Engineer: The target is a DUF982 domain-containing protein from the Rhizobium/Agrobacterium group. Its site spans strands, neighbouring loops and part of a helix.

Target sequence: MDMKIWDHPVTLEMYGHGHYRIVTSAKEASKVLNNEWPIRHGIFYEKALEMCRSALKGTVEPEESRLQFLKAAEEADIQIVSH

Starting minibinder: SKEEEERRKKTIIALLPVLASLFLHIAKEYDDEEKADKVLDFINEVLKLAAEHGAQVFIENGEKLKNLIKELGKYDKKVKKLIKEYKKLAKKFS

Predicted starting complex, target first:
């Protein structure tokens, strides 16, 4: 299965205590959303999950999943270190 | 201590671009998704351990990272350069 790699990695500061998480693909973003995300609700959270699934199926461009992931991070009050 | 936490954070931040570049390269170049996942999981585990136990974790795990990549498939010129830079930065900030 193709991981659907992003051209620009996203680095997050999770939990606000110097814990950093590097995300480079729709596959990895989906894992982070499902397993490590601080909330399990929200318009952008749900959209990010959908866009990651669609990118992995090849029905949207990987960049669309990256953009929605960034919005989900903002919704969850997660600091985006770089993108 | 507060000073220790700041040094730890500074070191992690300095290494993030190199680790992100390595992460991206492995994710794009590996033929075997399971092998690529193992390396990526190790990178993120080292970041977690450094946040919890201090920046010396980067020094302690540099050879393990190099060997894991060599064992799992692709230790090309770009990976060699990124590992070299990783070790340089880890030593500089330790």

Analyst: The binder's first helix lies against target Ile5, Pro9, Tyr20 and Ile22, while its second forms salt bridges to target Lys27. All structures, and all verdicts on whether binding rises, falls or holds, are computed rather than measured. Each candidate is compared with the baseline, the best design so far.

Engineer: What do the binder substitutions K9A, L24H and L47F do?

Analyst: They are expected to hurt. Binder His24 gains a hydrogen bond to the backbone of target Trp6 but loses target Thr24, and Ala9 gives up the salt bridge to target Glu13. Phe47 still meets target Ile22. No single cause can be isolated.

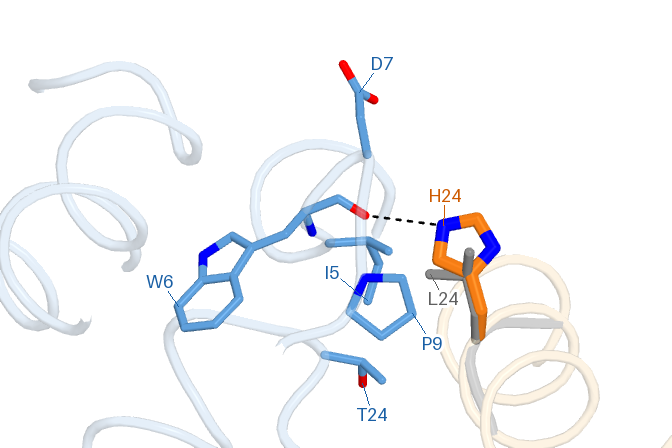
L24H near target Trp6, Pro9 and Thr24, with the old side chain gray, the new orange and target residues blue. Dashes in these pictures mark polar contacts in a single prediction; the text follows the consensus of the predictions, so the two can differ.

Engineer: And I12S with I13L?

Analyst: The modelled interface improves, making this the baseline. Both first-helix positions still rest on target Tyr20, while binder Lys48 gains target His19 and binder Ala20 loses target Pro9. These shifts do not clearly explain the benefit.

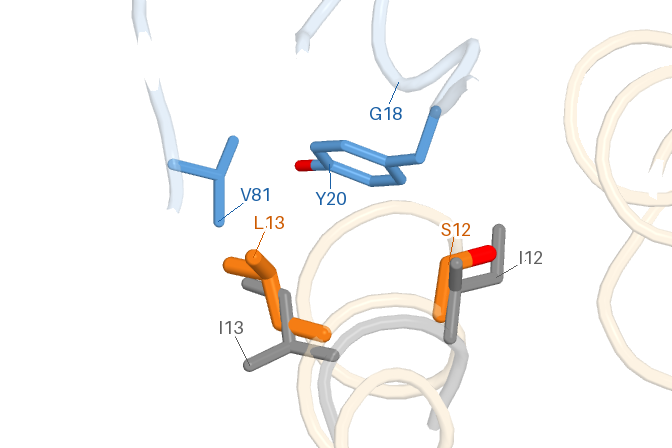
I12S and I13L beside target Tyr20.

Engineer: What about F23A and A51G?

Analyst: They are predicted to improve binding greatly, and both join the baseline. Binder residue 23 now only grazes target Ile22 and Thr24, as residue 51 does target His19. Binder Lys28 gains a salt bridge to target Asp7 and binder Glu6 a hydrogen bond to target His17, though the bridge to target Glu13 goes. Removing bulk may let the helices settle better.

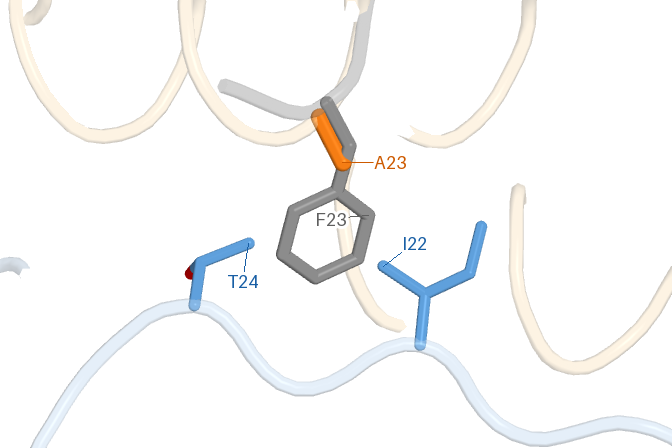
F23A beside target Ile22 and Thr24.

Engineer: How does L16F with A36Y fare?

Analyst: The modelled interface deteriorates sharply. Binder Leu16 sits against target Thr11, Tyr20 and Ile22; phenylalanine trades the last two for target Val81 and Ser82. Binder Tyr36 adds a hydrogen bond to target Thr24, but binder Lys28 loses its partners. The rings may displace the helices.

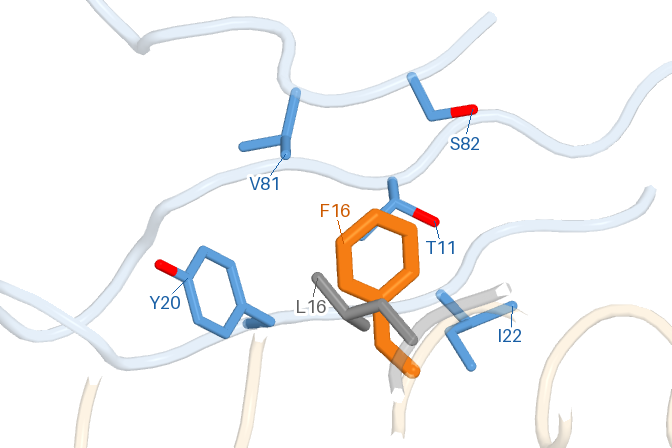
L16F among target Thr11, Tyr20, Ile22, Val81 and Ser82.

Engineer: S12A and L47I?

Analyst: This candidate is predicted to impair binding. Binder Ala12 keeps target Tyr20, and Ile47 reaches that ring as well as target Ile22. Binder Glu6 loses its hydrogen bond, but the contacts offer no firm explanation.

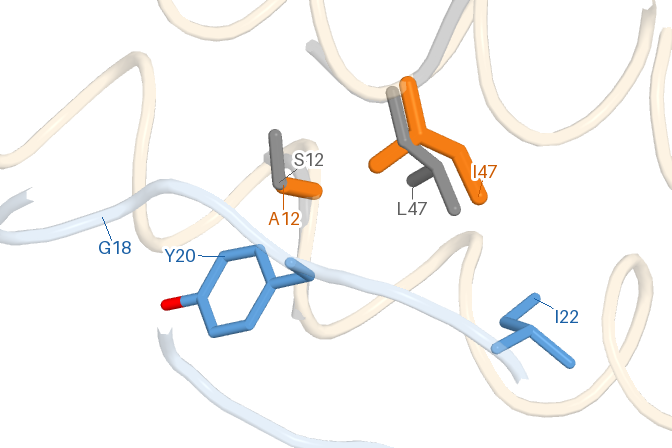
L47I and S12A near target Tyr20 and Ile22.

Engineer: What happens with A20L and K48G?

Analyst: They are expected to hurt. Binder Leu20 meets target Pro9 and Ile22 just as alanine does, and position 48 remains peripheral. Glycine might destabilize the second helix, or leucine might fit awkwardly.

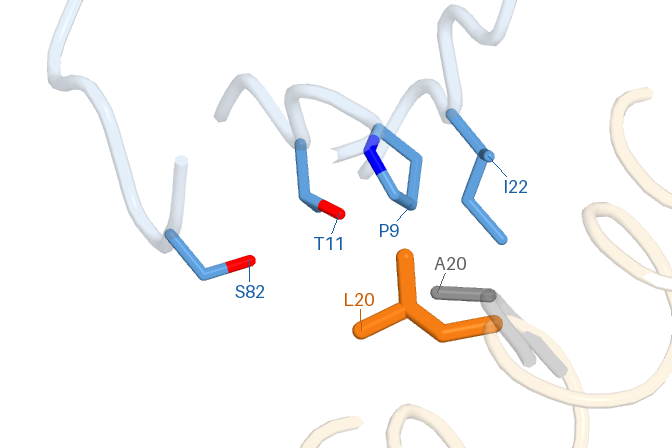
A20L beside target Pro9 and Ile22.

Engineer: And A27F with I43A?

Analyst: The pair is predicted to impair binding severely. Binder Phe27 extends beyond target Ile5 to target Met3 and Thr24, while neighbouring binder Lys28 leaves target Ile5. Binder Ala43 loses a light touch on target Ile22. Crowding at 27 or lost helix packing at 43 could be responsible.

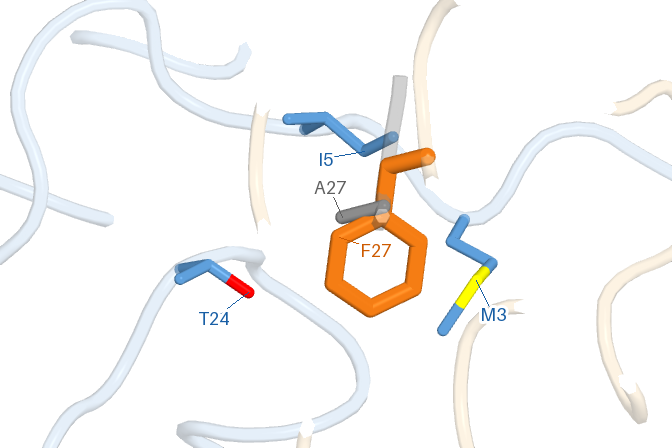
A27F among target Met3, Ile5 and Thr24.

Engineer: What if L16F comes with G51V?

Analyst: The modelled interface deteriorates. Binder Val51 restores packing against target His19, but binder Phe16 again abandons target Ile22, suggesting that leucine suits this hydrophobic patch better.

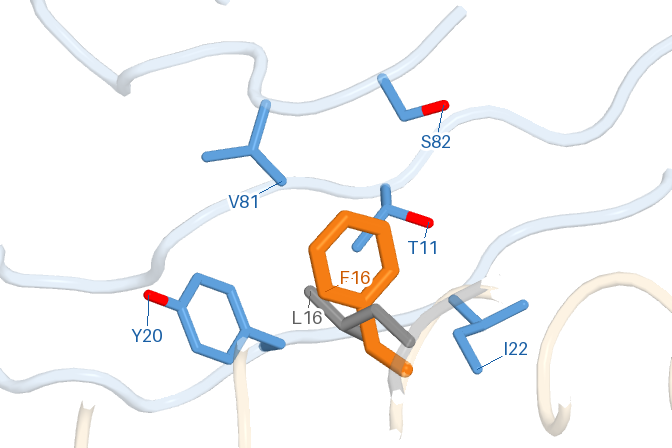
L16F near target Tyr20, Ile22, Val81 and Ser82.

Engineer: A27I and N44Y?

Analyst: They are expected to hurt badly. Binder Asn44 hydrogen-bonds to target Glu28 and the backbone of target Ile22; tyrosine keeps only the former bond. A short amide probably suits that strand's backbone better. Binder Ile27 also adds bulk against target Met3 and Thr24, so blame may be shared.

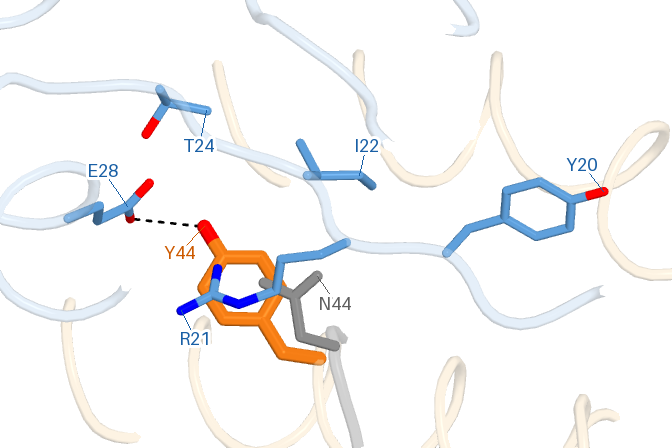
N44Y beside target Arg21, Ile22 and Glu28.

Engineer: How about L13F, D37N and I43R?

Analyst: These are predicted to impair binding drastically. No reliable bound arrangement emerges, so the new contacts are unknown. D37N removes a charge that pairs with target Lys27, and I43R brings one near hydrophobic target Ile22; both are plausible costs.

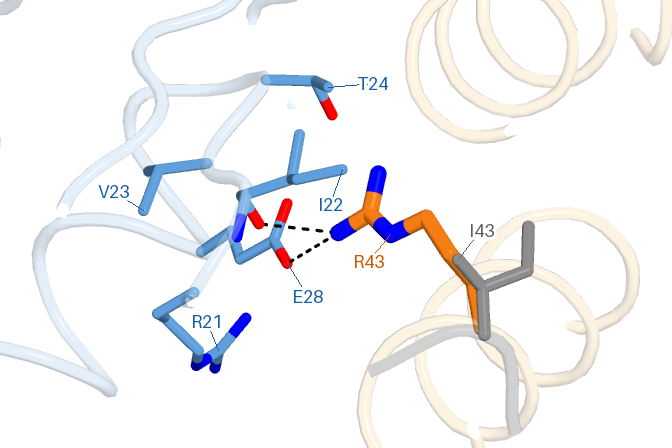
I43R near target Ile22, Thr24 and Glu28.

Engineer: What do K9E and L24Q give?

Analyst: Predicted binding is about the same, so the baseline stays. Binder Glu9 hydrogen-bonds to target His17 but approaches the like charge of target Glu13. Binder Gln24 bonds to the backbone of target Asp7, which loses its salt bridge. Gains and losses may cancel.

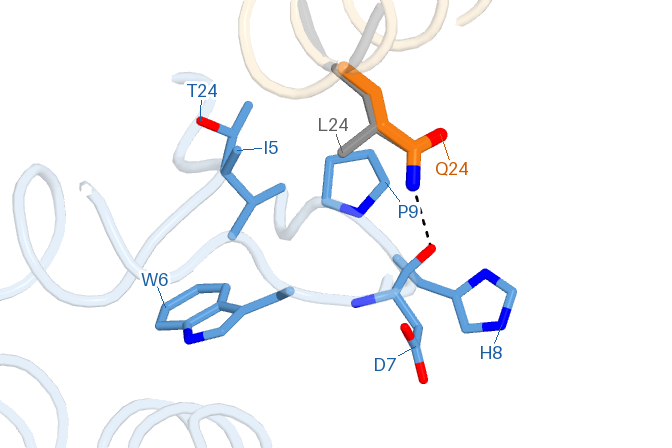
L24Q beside target Asp7 and Pro9.

Engineer: And E6N, L16Y and L19E?

Analyst: The modelled interface deteriorates greatly. Binder Tyr16 leaves target Tyr20 and Ile22, again suggesting that a ring fits poorly. Binder Asn6 also lets go of target His17, and binder Glu19 places a charge near target Ile22.

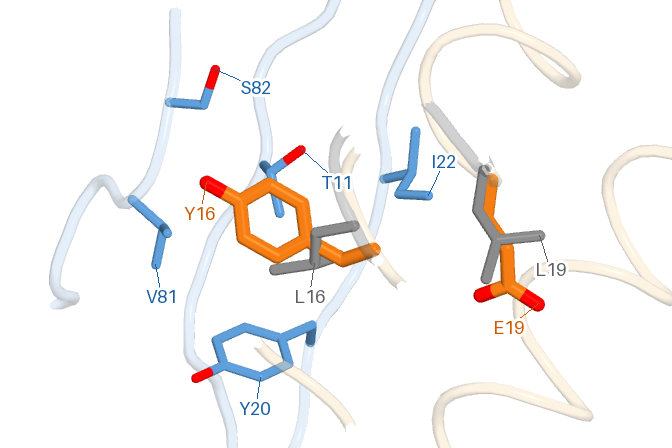
L16Y and L19E near target Tyr20, Ile22 and Val81.

Engineer: E5Y with E33D?

Analyst: Little change is expected, and neither is kept. Binder Tyr5 leans on target His17 as binder Glu6 and Lys9 leave it. Binder Asp33 preserves the salt bridge to target Lys27, so the shorter acid seems sufficient.

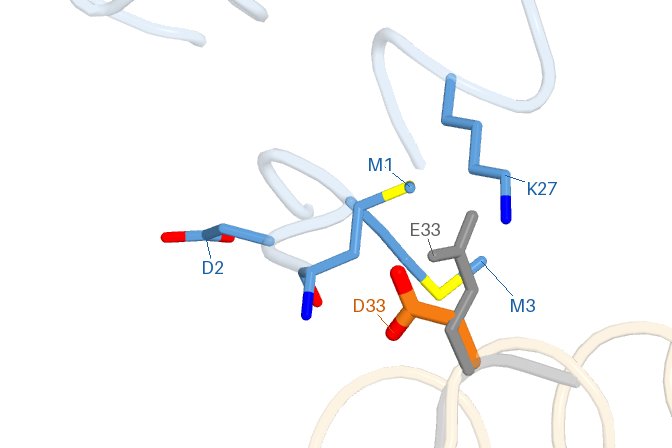
E33D beside target Met1, Met3 and Lys27.

Engineer: What about A20Y and N44E?

Analyst: They are expected to hurt severely, and the binder's placement becomes uncertain. Tyrosine may be too large beside target Pro9 and Ile22. Glutamate cannot donate asparagine's hydrogen bonds and could repel target Glu28.

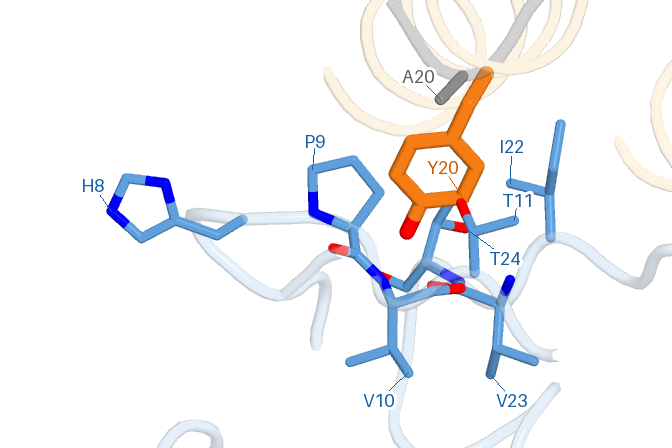
A20Y laid onto the earlier design's pose, near target Pro9 and Ile22.

Engineer: L19F, K28L and N44A?

Analyst: This candidate is predicted to impair binding greatly. The binder sits differently, with none of these residues steadily engaging the target. Losing binder Asn44's hydrogen bonds and Lys28's salt bridge may remove what sets its orientation.

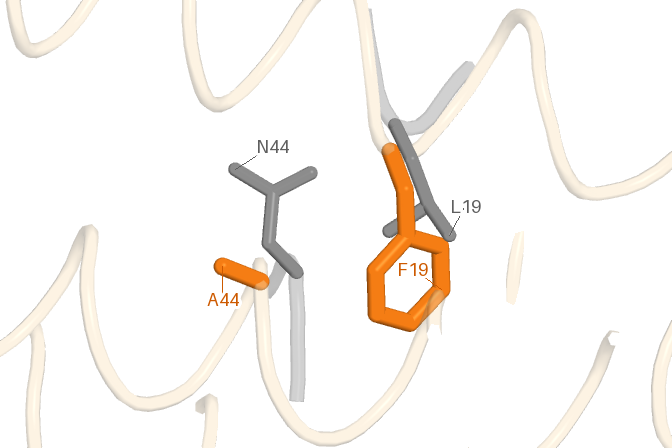
N44A and L19F, with the old binder laid onto the new pose and no target residue close enough to draw.

Engineer: How does A20M with L47V fare?

Analyst: The modelled interface holds level, and the baseline stands. Binder Met20 keeps target Pro9 and Ile22 and adds target Thr11 and Ser82, while binder Val47 swaps target Ile22 for Tyr20. A flexible chain apparently fits at 20, though the effects could offset each other.

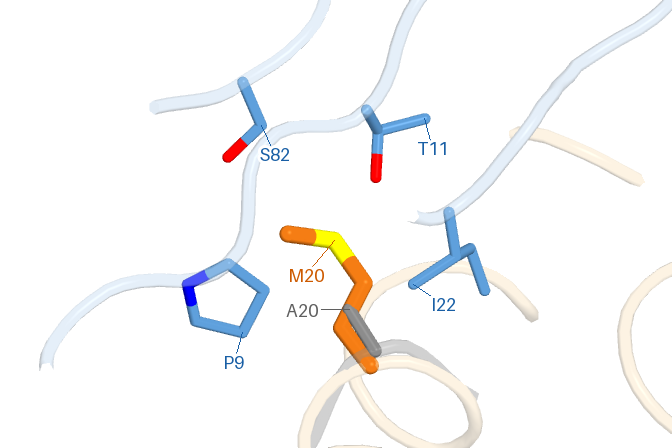
A20M among target Pro9, Thr11, Ile22 and Ser82.

Engineer: And K9R, L19F and E52R?

Analyst: Binding is predicted to stay much the same, so none carries forward. Binder Arg9 keeps target Gly18 but loses target His17. Binder positions 19 and 52 remain marginal, which may explain the tolerance.

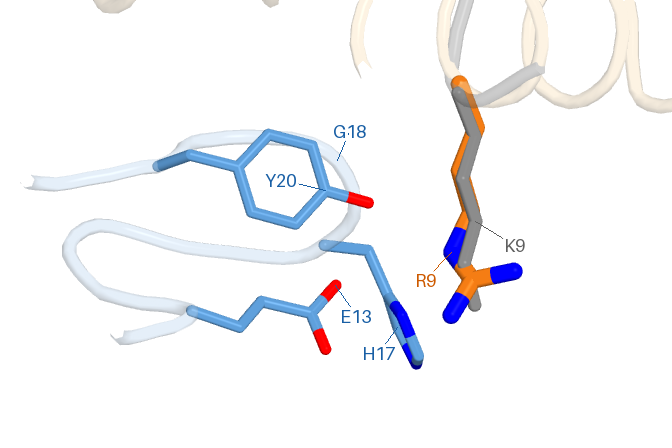
K9R near target Glu13, His17 and Gly18.

Engineer: What do L15F, L40I and V46I do?

Analyst: They are expected to help, and become the baseline. Binder positions 15 and 46 have no lasting target contact before or after. Binder Ile40 skims target Thr24 and now Glu28, and binder Leu24 regains target Thr24. Better packing within the binder is possible, but the contacts cannot establish it.

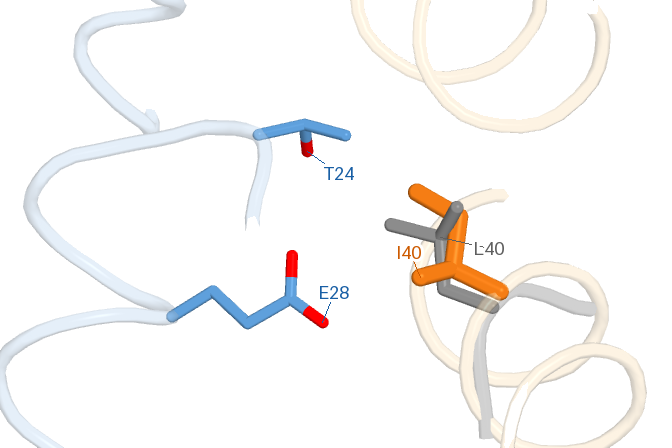
L40I beside target Thr24 and Glu28.

Engineer: Which design is best overall?

Analyst: That last candidate, carrying I12S, I13L, L15F, F23A, L40I, V46I and A51G. It is predicted to bind far better than the start, with a confidently modelled interface.

Final sequence: SKEEEERRKKTSLAFLPVLASLALHIAKEYDDEEKADKVIDFINEILKLAGEHGAQVFIENGEKLKNLIKELGKYDKKVKKLIKEYKKLAKKFS

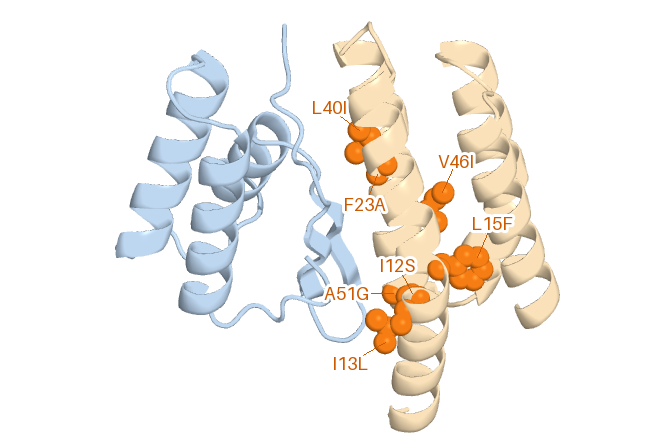
The final complex, with the target pale blue, the binder pale orange and side chains that differ from the start as orange spheres.

Engineer: So what does this target want from a binder?

Analyst: The predictions favor aliphatic side chains over target Tyr20 and Ile22, supplied by binder Leu13, Leu16, Ala20 and Leu47, with small Ser12 alongside. They favor asparagine at binder 44, bonding to target Glu28 and the backbone of target Ile22. Acids at binder 33 and 37 pair with target Lys27, and binder Asp41 with target Lys31. Small residues at binder 23 and 51 together bring the largest predicted gain, while binder Ala27 and Lys28 cover target Ile5.

In the binder, the predictions disfavor aromatic rings at 16, bulk at 27 and replacing Asn44, although each lesson is inferred from combined substitutions. Extra contacts alone do not reliably help the modelled interface; compact side chains that let both helices settle appear to matter more.